The target is a Bacteroidota protein containing an antitoxin Xre/MbcA/ParS-like toxin-binding domain.

Target sequence: MVSQAVQLKKIKNIPNIRNYADIFFYIRNHTIDWSYLNYLKELTTFSDEVISDWLNISVKTLRAYRKPETTFKDNLKEHIVLILSLYEHGTSVFEHKENFDQWLNTKNVFFDGNEPKNYLDTIMGIKFIDDRLTAIEYGDNV

The binder is a helical miniprotein of 77 residues.

Starting sequence: SEELEKLLKENQEILARAQKSAPRDEKEGKAAIEKAKADGDDEDTDALTKDTAILTKIYKERIAGAKRRIKEVRAAL

Predicted structure:
């Protein structure tokens, strides 16, 4: 496989979650299509079942959405972009995406004893995870 | 070269924050584990132990990564 750096250059520059205006304009200025879903699948070690749960669609729908002809509703585009932005932040904080996935898959007291991966199904949950990443990054993890 | 100096400064800040945070987070995590044990809360004890171990690993890796990137950037300057 050619390095992820080559494939990722076309999708790079996803804005930080904390800059909502930049996320909004990113979505309007880019074609958020099946290539973004494919990229998400390559970033994470989680199954299609987990990814489909995040996006609030069935596994069958997720697999159908990987075809080039599929158009996405705006809320799905937003959800995909926010998860990708979260992964960029998490990979940066944890040095490796595998460490971020391990953390997402480990029960956590800040998540009421649940695994953080269970909170990517809502925009508020994604923002909460991002707040925890910032706390770890800046040493305010209390 | 401006990009290299920016990367240097960013990684120096990462290193400084991680070096400060690592011992504080470890101390606080151990204290939280001891409290959960004293309270007889086995579920919290388990969760806090795992979370503390992961965060300890993360801060160690952040320190090592920042040091490596600082060394690489300085060699390129």
């Amino acid at each position: 496989m050619v390095s992820q750096a080559v494939q990722l250059k076309k999708i790079k520059n996803i804005p930080n979650i904390r800059n909502y205006a930049d996320i909004f304009f990113y979505i309007r200025n880019h074609t958020i299509d099946w290539s973004y879903l494919n990229y998400l699948k390559e970033l994470t070690t989680f199954s299609d079942e987990v990814i489909s749960d995040w996006l609030n669609i069935s596994v069958k729908t997720l697999r159908a959405y990987r075809k080039p002809e599929t158009t996405f509703k705006d809320n799905l585009k937003e959800h995909i972009v926010l998860i990708l932005s979260l992964y960029e932040h998490g990979t940066s904080v944890f040095e490796h995406k595998e460490n971020f996935d391990q953390w997402l898959n480990t029960k956590n007291v800040f998540f009421d004893g649940n695994e953080p991966k269970n909170y990517l199904d809502t925009i508020m949950g994604i923002k909460f995870i991002d707040d925890r990443l910032t706390a770890i990054e800046y040493g305010d993890n209390v | 070269s401006e990009e290299l100096e920016k990367l240097l400064k960013e990684n120096q800040e990462i290193l400084a924050r991680a070096q400060k945070s690592a011992p504080r987070d470890e101390k606080e995590g151990k204290a939280a584990i001891e409290k959960a044990k004293a309270d007889g809360d086995d579920e919290d004890t388990d969760a806090l132990t795992k979370d503390t171990a992961i965060l300890t690993k993360i801060y160690k890796e952040r320190i090592a990564g920042a040091k490596r990137r600082i060394k690489e950037v300085r060699a390129a300057l």

The site combines hydrophobic target residues (V93, F94, W103, V109, I136 and Y138) with polar ones (E95, N99, Q102, T106, N108 and N141) and accessible backbone groups. The binder meets it mainly through its second helix, with some help from the first. Every residue named with a number above 77 belongs to the target, and all others to the binder. The structures and binding effects described here are inferred by computation, not observed in experiments. Each trial modifies the incumbent, the best design so far, and is judged against it.

Trial 1 makes E28S/A47S. Both original residues are peripheral: E28, on the first helix, grazes target V142, and A47, on the second, grazes K107 and V109. The binder ends up with weaker predicted binding, and the starting design stays. The variant cannot be placed reliably on the target, so the cause is uncertain, though serine favors a helix less than either residue it replaces.

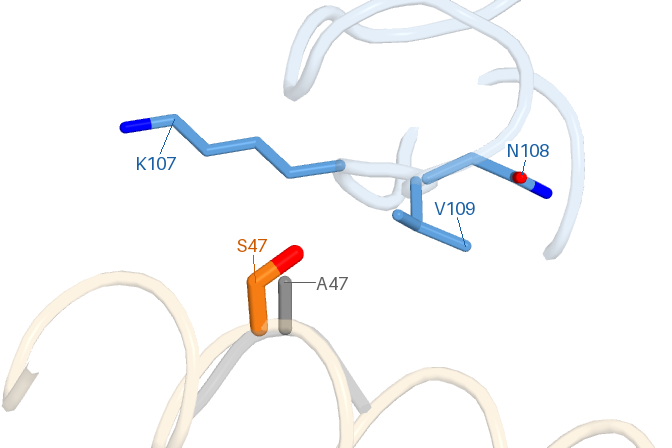
A47S beside target K107, N108 and V109, with the old side chain in gray, the new one in orange and target residues in blue. Throughout, dashed lines are the polar contacts of just the one model drawn; the text follows the consensus of the predictions, so the two can differ.

Trial 2, A47Y/I58L, puts an aromatic ring in place of the same alanine and moves the branch point of I58, which rests against target F94. The modelled interface is plausibly less stable, and the pair is dropped. No dependable binding geometry emerges. Tyrosine may be too bulky for the neighboring target loop, or leucine may fit F94 poorly.

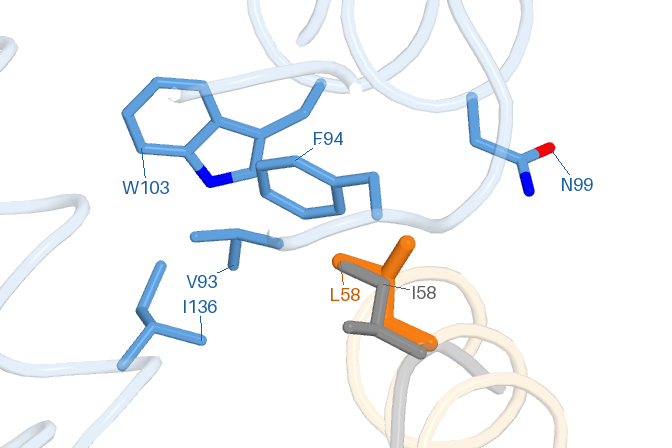
I58L among target V93, F94, N99, W103 and I136.

In trial 3, Y59F/E61T alters two hydrogen-bonding residues: Y59 bonds to the backbone of target I136, and E61 to N99. The binder is predicted to bind far less avidly, and the incumbent stands. New contacts cannot be assigned, but phenylalanine lacks the bonding hydroxyl and threonine may be too short to reach N99.

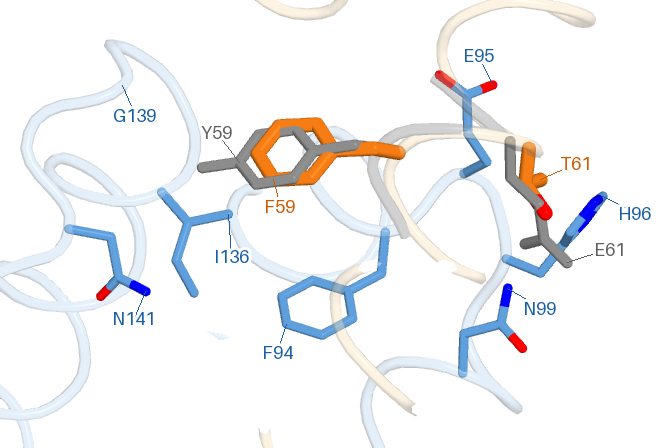
Y59F/E61T laid onto the incumbent's pose, near target F94, E95, N99 and I136.

Trial 4 tests E61N/R69Y, replacing the glutamate that bonds to target N99 and the arginine that forms a salt bridge with E95. Predicted binding ends up far worse, with no trustworthy arrangement of the complex, and neither substitution is kept. Tyrosine cannot supply the positive charge that complements E95, although the asparagine may share responsibility.

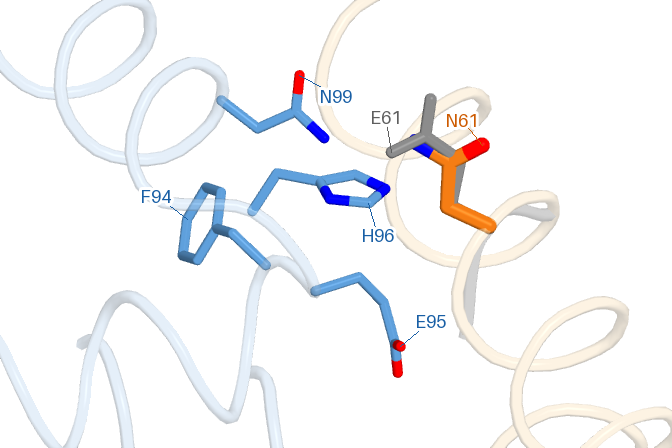
E61N superimposed on the incumbent's pose, with target F94, E95, H96 and N99.

Trial 5, A47M/I58M, places methionine both at the alanine that skirts target K107 and V109 and at the isoleucine lying on F94. The computed interface is plausibly more stable, and this variant becomes the incumbent. M47 lies along loop residues K107, N108, V109 and G113, while M58 reaches V93 and I136 as well as F94. A flexible, unbranched side chain probably follows these surfaces more closely, though neither substitution can be credited alone. Elsewhere, I54 gains contact with Q102, E61 with E95, and R62 a hydrogen bond to the S92 backbone. Hydrogen bonds from R17 to the E137 backbone, D25 to N141 and K57 to Q102 are lost.

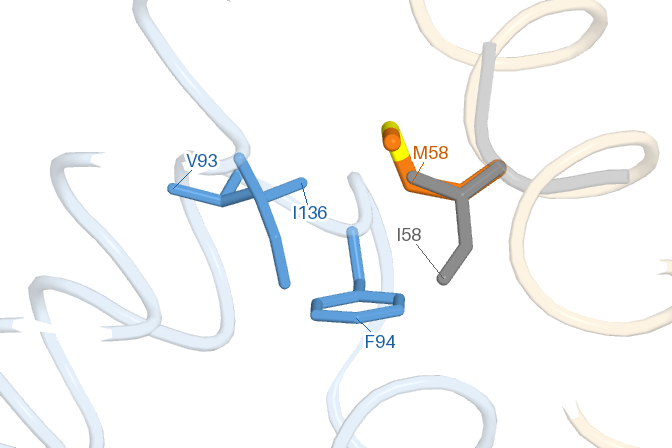
I58M with target V93, F94 and I136.

Trial 6 introduces R17Q/M47R. R17 leans on target Y138, and M47 covers the loop from K107 to G113. The binder may well bind far less avidly, according to the prediction, so the incumbent remains. No reliable pose is found. A charge at position 47 could be repelled by K107, and glutamine could cover Y138 less fully than arginine.

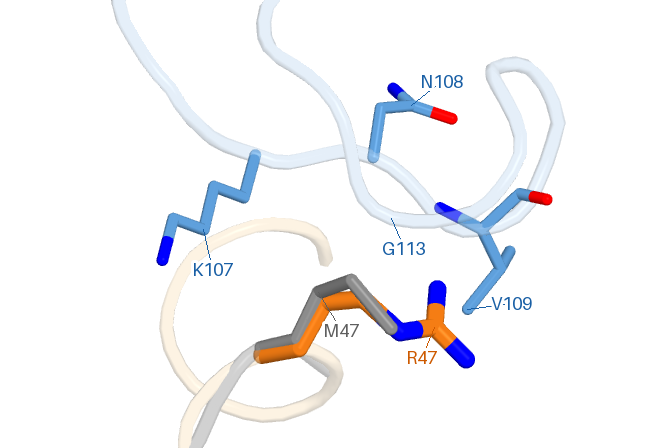
M47R laid onto the incumbent's pose, beside target K107, N108, V109 and G113.

In trial 7, E28Q/I54T changes a glutamate that now has no steady partner and an isoleucine nestled against target Q102, W103 and T106. The binder is predicted to bind worse and is set aside. Q28 merely brushes N141, and T54 retains only W103, although R17 regains its bond to the E137 backbone. The likeliest cost is the smaller, more polar side chain at position 54.

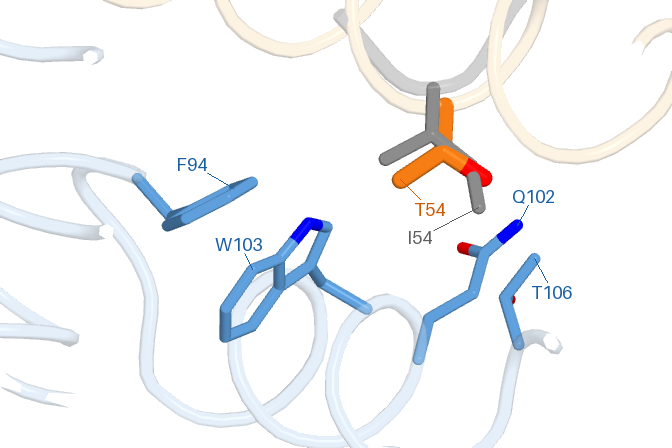
I54T against target F94, Q102, W103 and T106.

Trial 8, L55V/K57S, shortens the leucine that touches target I136 and the lysine that hydrogen-bonds to N99. The modelled interface is plausibly much less stable, and the incumbent is unchanged. The variant's placement is unresolved. Both side chains may fall short of their partners, and both new residues are less favorable in a helix.

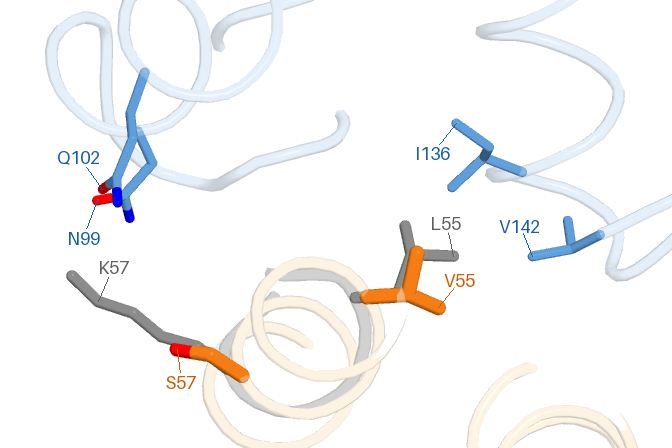
L55V/K57S with target N99, Q102, I136 and V142.

Trial 9 makes R17Y/M58K, at the contact with target Y138 and at the methionine spanning V93, F94 and I136. The binder is expected to bind far less avidly, and the pair is discarded. There is no dependable structure to inspect, but burying a lysine charge in that hydrophobic patch would be costly. The tyrosine's share is unknown.

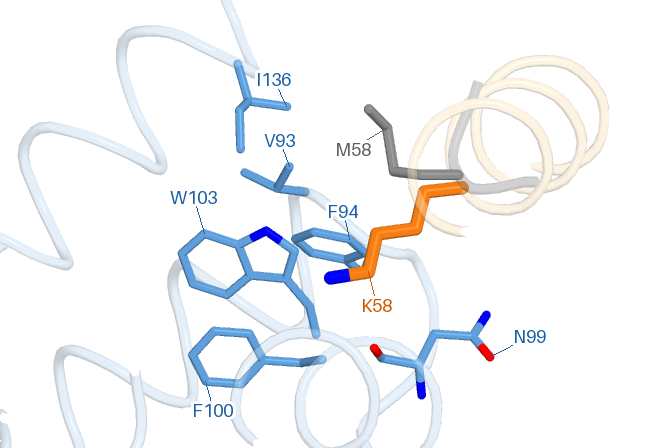
M58K set onto the incumbent's pose, among target V93, F94, W103 and I136.

Trial 10 tries S21N/E61D. S21 lightly touches target G139, while E61 lies against E95 and hydrogen-bonds to N99. The binder ends up with better predicted binding, and both substitutions are carried forward. N21 grazes Y138 and G139, and D61 keeps both of the glutamate's partners, while the L55 contact with I136 and the K57 bond to N99 disappear. These contacts do not explain the gain, though a shorter carboxylate might give up less freedom on binding.

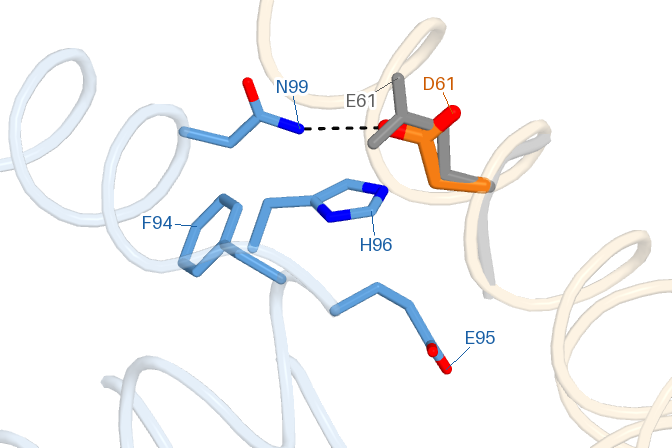
E61D beside target F94, E95, H96 and N99.

In trial 11, Q19K/D51E changes a glutamine with no lasting target contact and lengthens the aspartate that hydrogen-bonds to target N108. The computed interface is plausibly as stable as before, so the incumbent is retained. K19 finds no partner, E51 keeps the bond, and L55 returns to I136. N108 apparently accepts a carboxylate of either length.

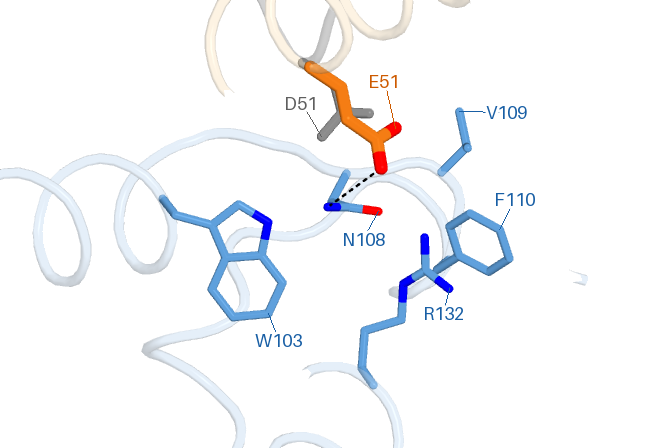
D51E near target W103, N108, V109, F110 and R132.

Trial 12 applies I54L/R62E. I54 sits on target Q102, W103 and T106, while R62 lies against V93 and hydrogen-bonds to the backbone of S92 and V93. Far less avid binding is predicted, without a credible pose, and the variant is dropped. Glutamate cannot donate hydrogen bonds to backbone carbonyls and may be repelled by nearby E95. Leucine's different shape could also contribute.

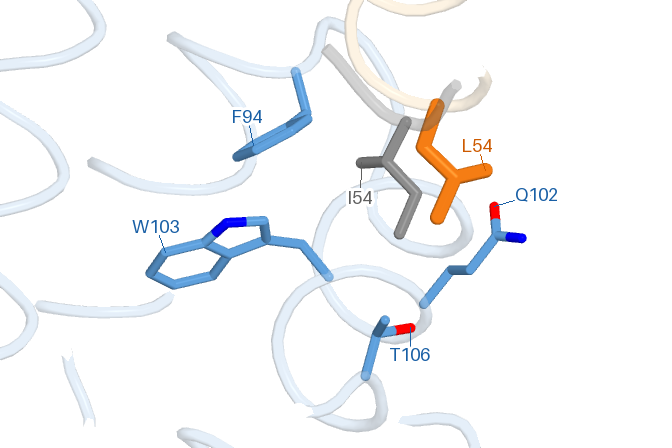
I54L overlaid on the incumbent's pose, with target F94, Q102, W103 and T106.

Trial 13, D61V/R62W, puts hydrophobic residues in place of the aspartate that meets target E95 and N99 and the arginine that holds the S92 and V93 backbone. Predicted binding ends up much worse, and the incumbent stays. The new contacts are undetermined, but valine cannot bond to N99, and a rigid indole is unlikely to reproduce arginine's hydrogen bonds.

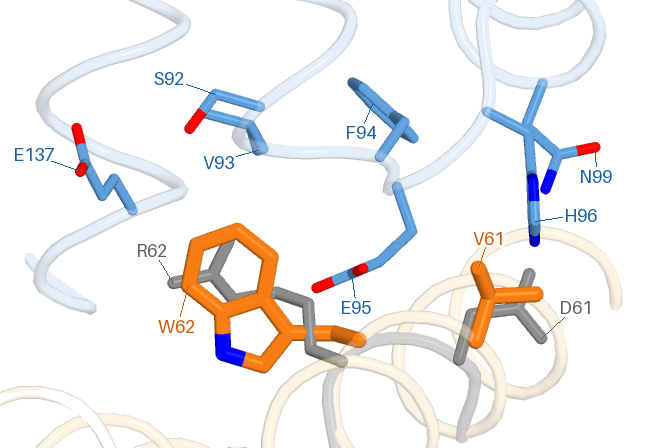
D61V/R62W laid onto the incumbent's pose, near target S92, V93, E95 and N99.

Trial 14 uses R62A/R69L to replace two arginines, one bonded to the target backbone at S92 and V93, the other paired with E95. The modelled interface is plausibly far less stable, and neither change is kept. No firm pose results. Losing both sets of polar contacts, along with positive charge near E95, is a reasonable explanation.

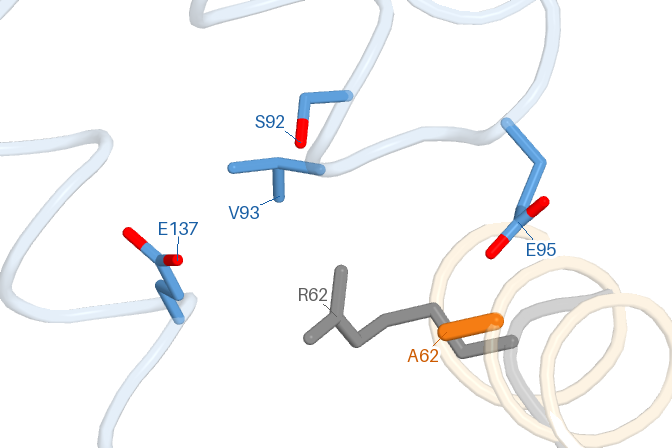
R62A superimposed on the incumbent's pose, beside target S92, V93, E95 and E137.

In trial 15, D44K/T56I changes two residues of the second helix, neither in steady contact with the target. By prediction, the binder may well bind more avidly, and it becomes the incumbent. K44 and I56 make no steady contact either, although L48 settles against target V109, as it does in the starting design. The effect may be indirect, through helix stability or overall charge, and the contacts do not settle which substitution matters.

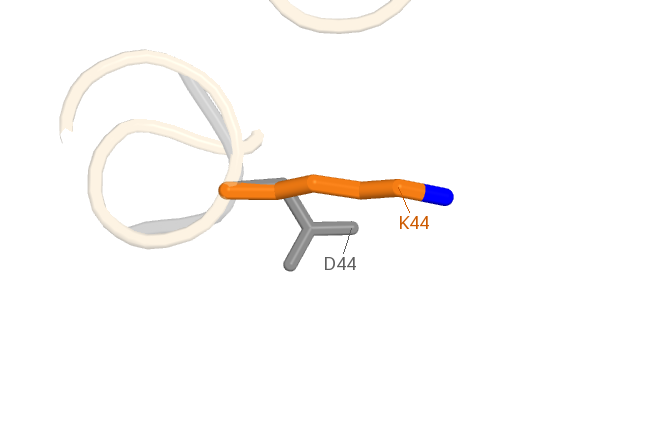
D44K, with no target residue close enough to be drawn.

Trial 16 makes L48I/K57N. L48 rests on target V109, and K57 by now only brushes N99. The binder ends up with about the same predicted binding, and the incumbent holds. I48 still meets V109, N57 has no stable partner, and L55 regains I136. Either aliphatic isomer seems to serve at position 48, and the lysine appears to add little in this background.

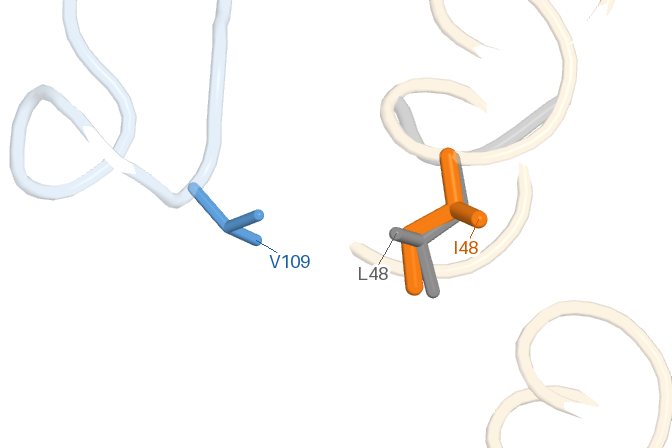
L48I next to target V109.

Trial 17, G65A/R69K, concerns two neighbors of target E95: a glycine that scarcely reaches it and the arginine that forms a salt bridge with it. The computed interface is plausibly less stable, and the pair is not adopted. A65 and R62 now both lie against E95, and R62 takes up a salt bridge to it, but K69 has no steady contact. Lysine's shorter reach may be the cost, suggesting that charge alone is insufficient at position 69.

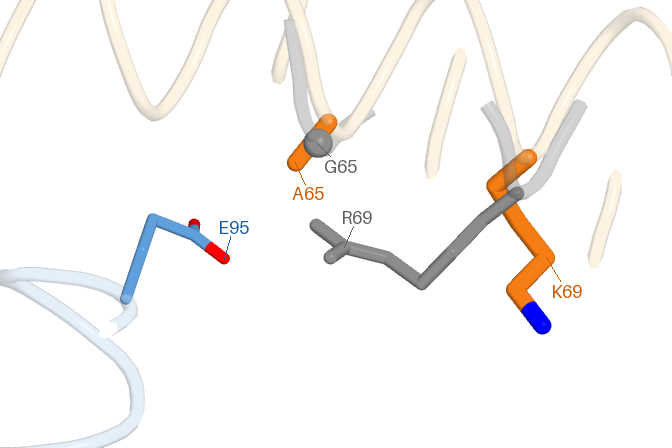
G65A/R69K with target E95.

Trial 18 tests L48V/R62V, at the leucine on target V109 and the arginine bonded to the S92 and V93 backbone. The binder is predicted to bind far less avidly, leaving the incumbent in place. V48 only grazes V109, and V62 only grazes V93, F94 and E95. Restored hydrogen bonds from R17 to the E137 backbone and from K57 to N99 do not compensate. Valine is probably too short at both positions, and its side chain cannot hydrogen-bond.

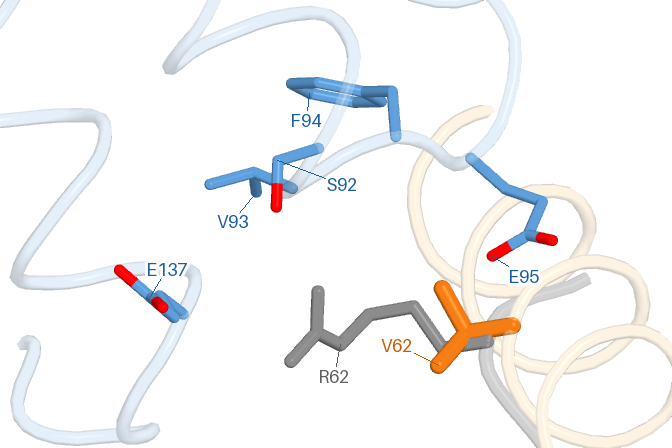
R62V among target S92, V93, F94, E95 and E137.

In trial 19, R24S/R62M replaces two arginines that bond to the target backbone, R24 at G139 and R62 at S92 and V93. Predicted binding ends up far worse, and the variant is set aside. S24 loses contact, and M62 still lies against V93 but makes no hydrogen bonds. N21 closes on G139 and K57 bonds to N99, without making up the loss. Nonpolar contact seems a poor replacement for the backbone bonds, though the cost cannot be divided between the two positions.

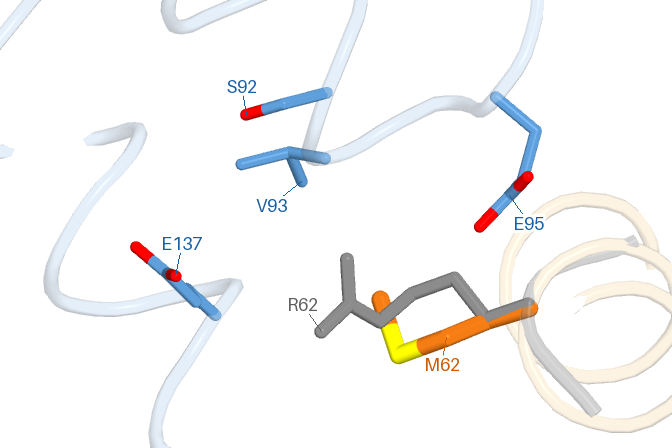
R62M beside target S92, V93, E95 and E137.

The best design overall is the incumbent from trial 15, which carries S21N/D44K/A47M/T56I/I58M/E61D. It is predicted to bind far better than the starting design, and its interface is modelled with confidence.

Final sequence: SEELEKLLKENQEILARAQKNAPRDEKEGKAAIEKAKADGDDEKTDMLTKDTAILIKMYKDRIAGAKRRIKEVRAAL

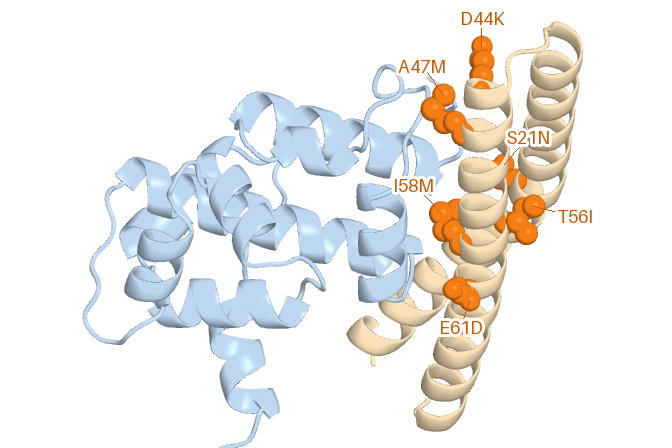
The whole final complex, with the target in pale blue, the binder in pale orange and side chains that differ from the start as orange spheres.

For this target, the predictions favor a helix that combines closely fitted nonpolar side chains with well-placed polar ones. Methionines at binder positions 47 and 58, favored as a pair, cover the target's K107 to G113 loop and its V93, F94 and I136 patch. Between them, I54 fits against Q102, W103 and T106, and leucine or isoleucine at 48 meets V109. The favored polar groups are arginine at 62 for the S92 and V93 backbone, arginine at 69 for E95, aspartate at 61 for N99, and either carboxylate at 51 for N108. K50 adds contact with T106, while R17, R24 and D25 on the first helix engage Y138, G139 and N141, respectively.

The predictions argue most consistently against replacing R62, since every variant lacking it fares far worse. They also disfavor variants with positive charge at 47 or 58, threonine or leucine at 54, or a replacement for R69, even lysine, as well as the pairs Y59F/E61T and L55V/K57S. Because every substitution is tested alongside another, each preference at a single position remains an inference.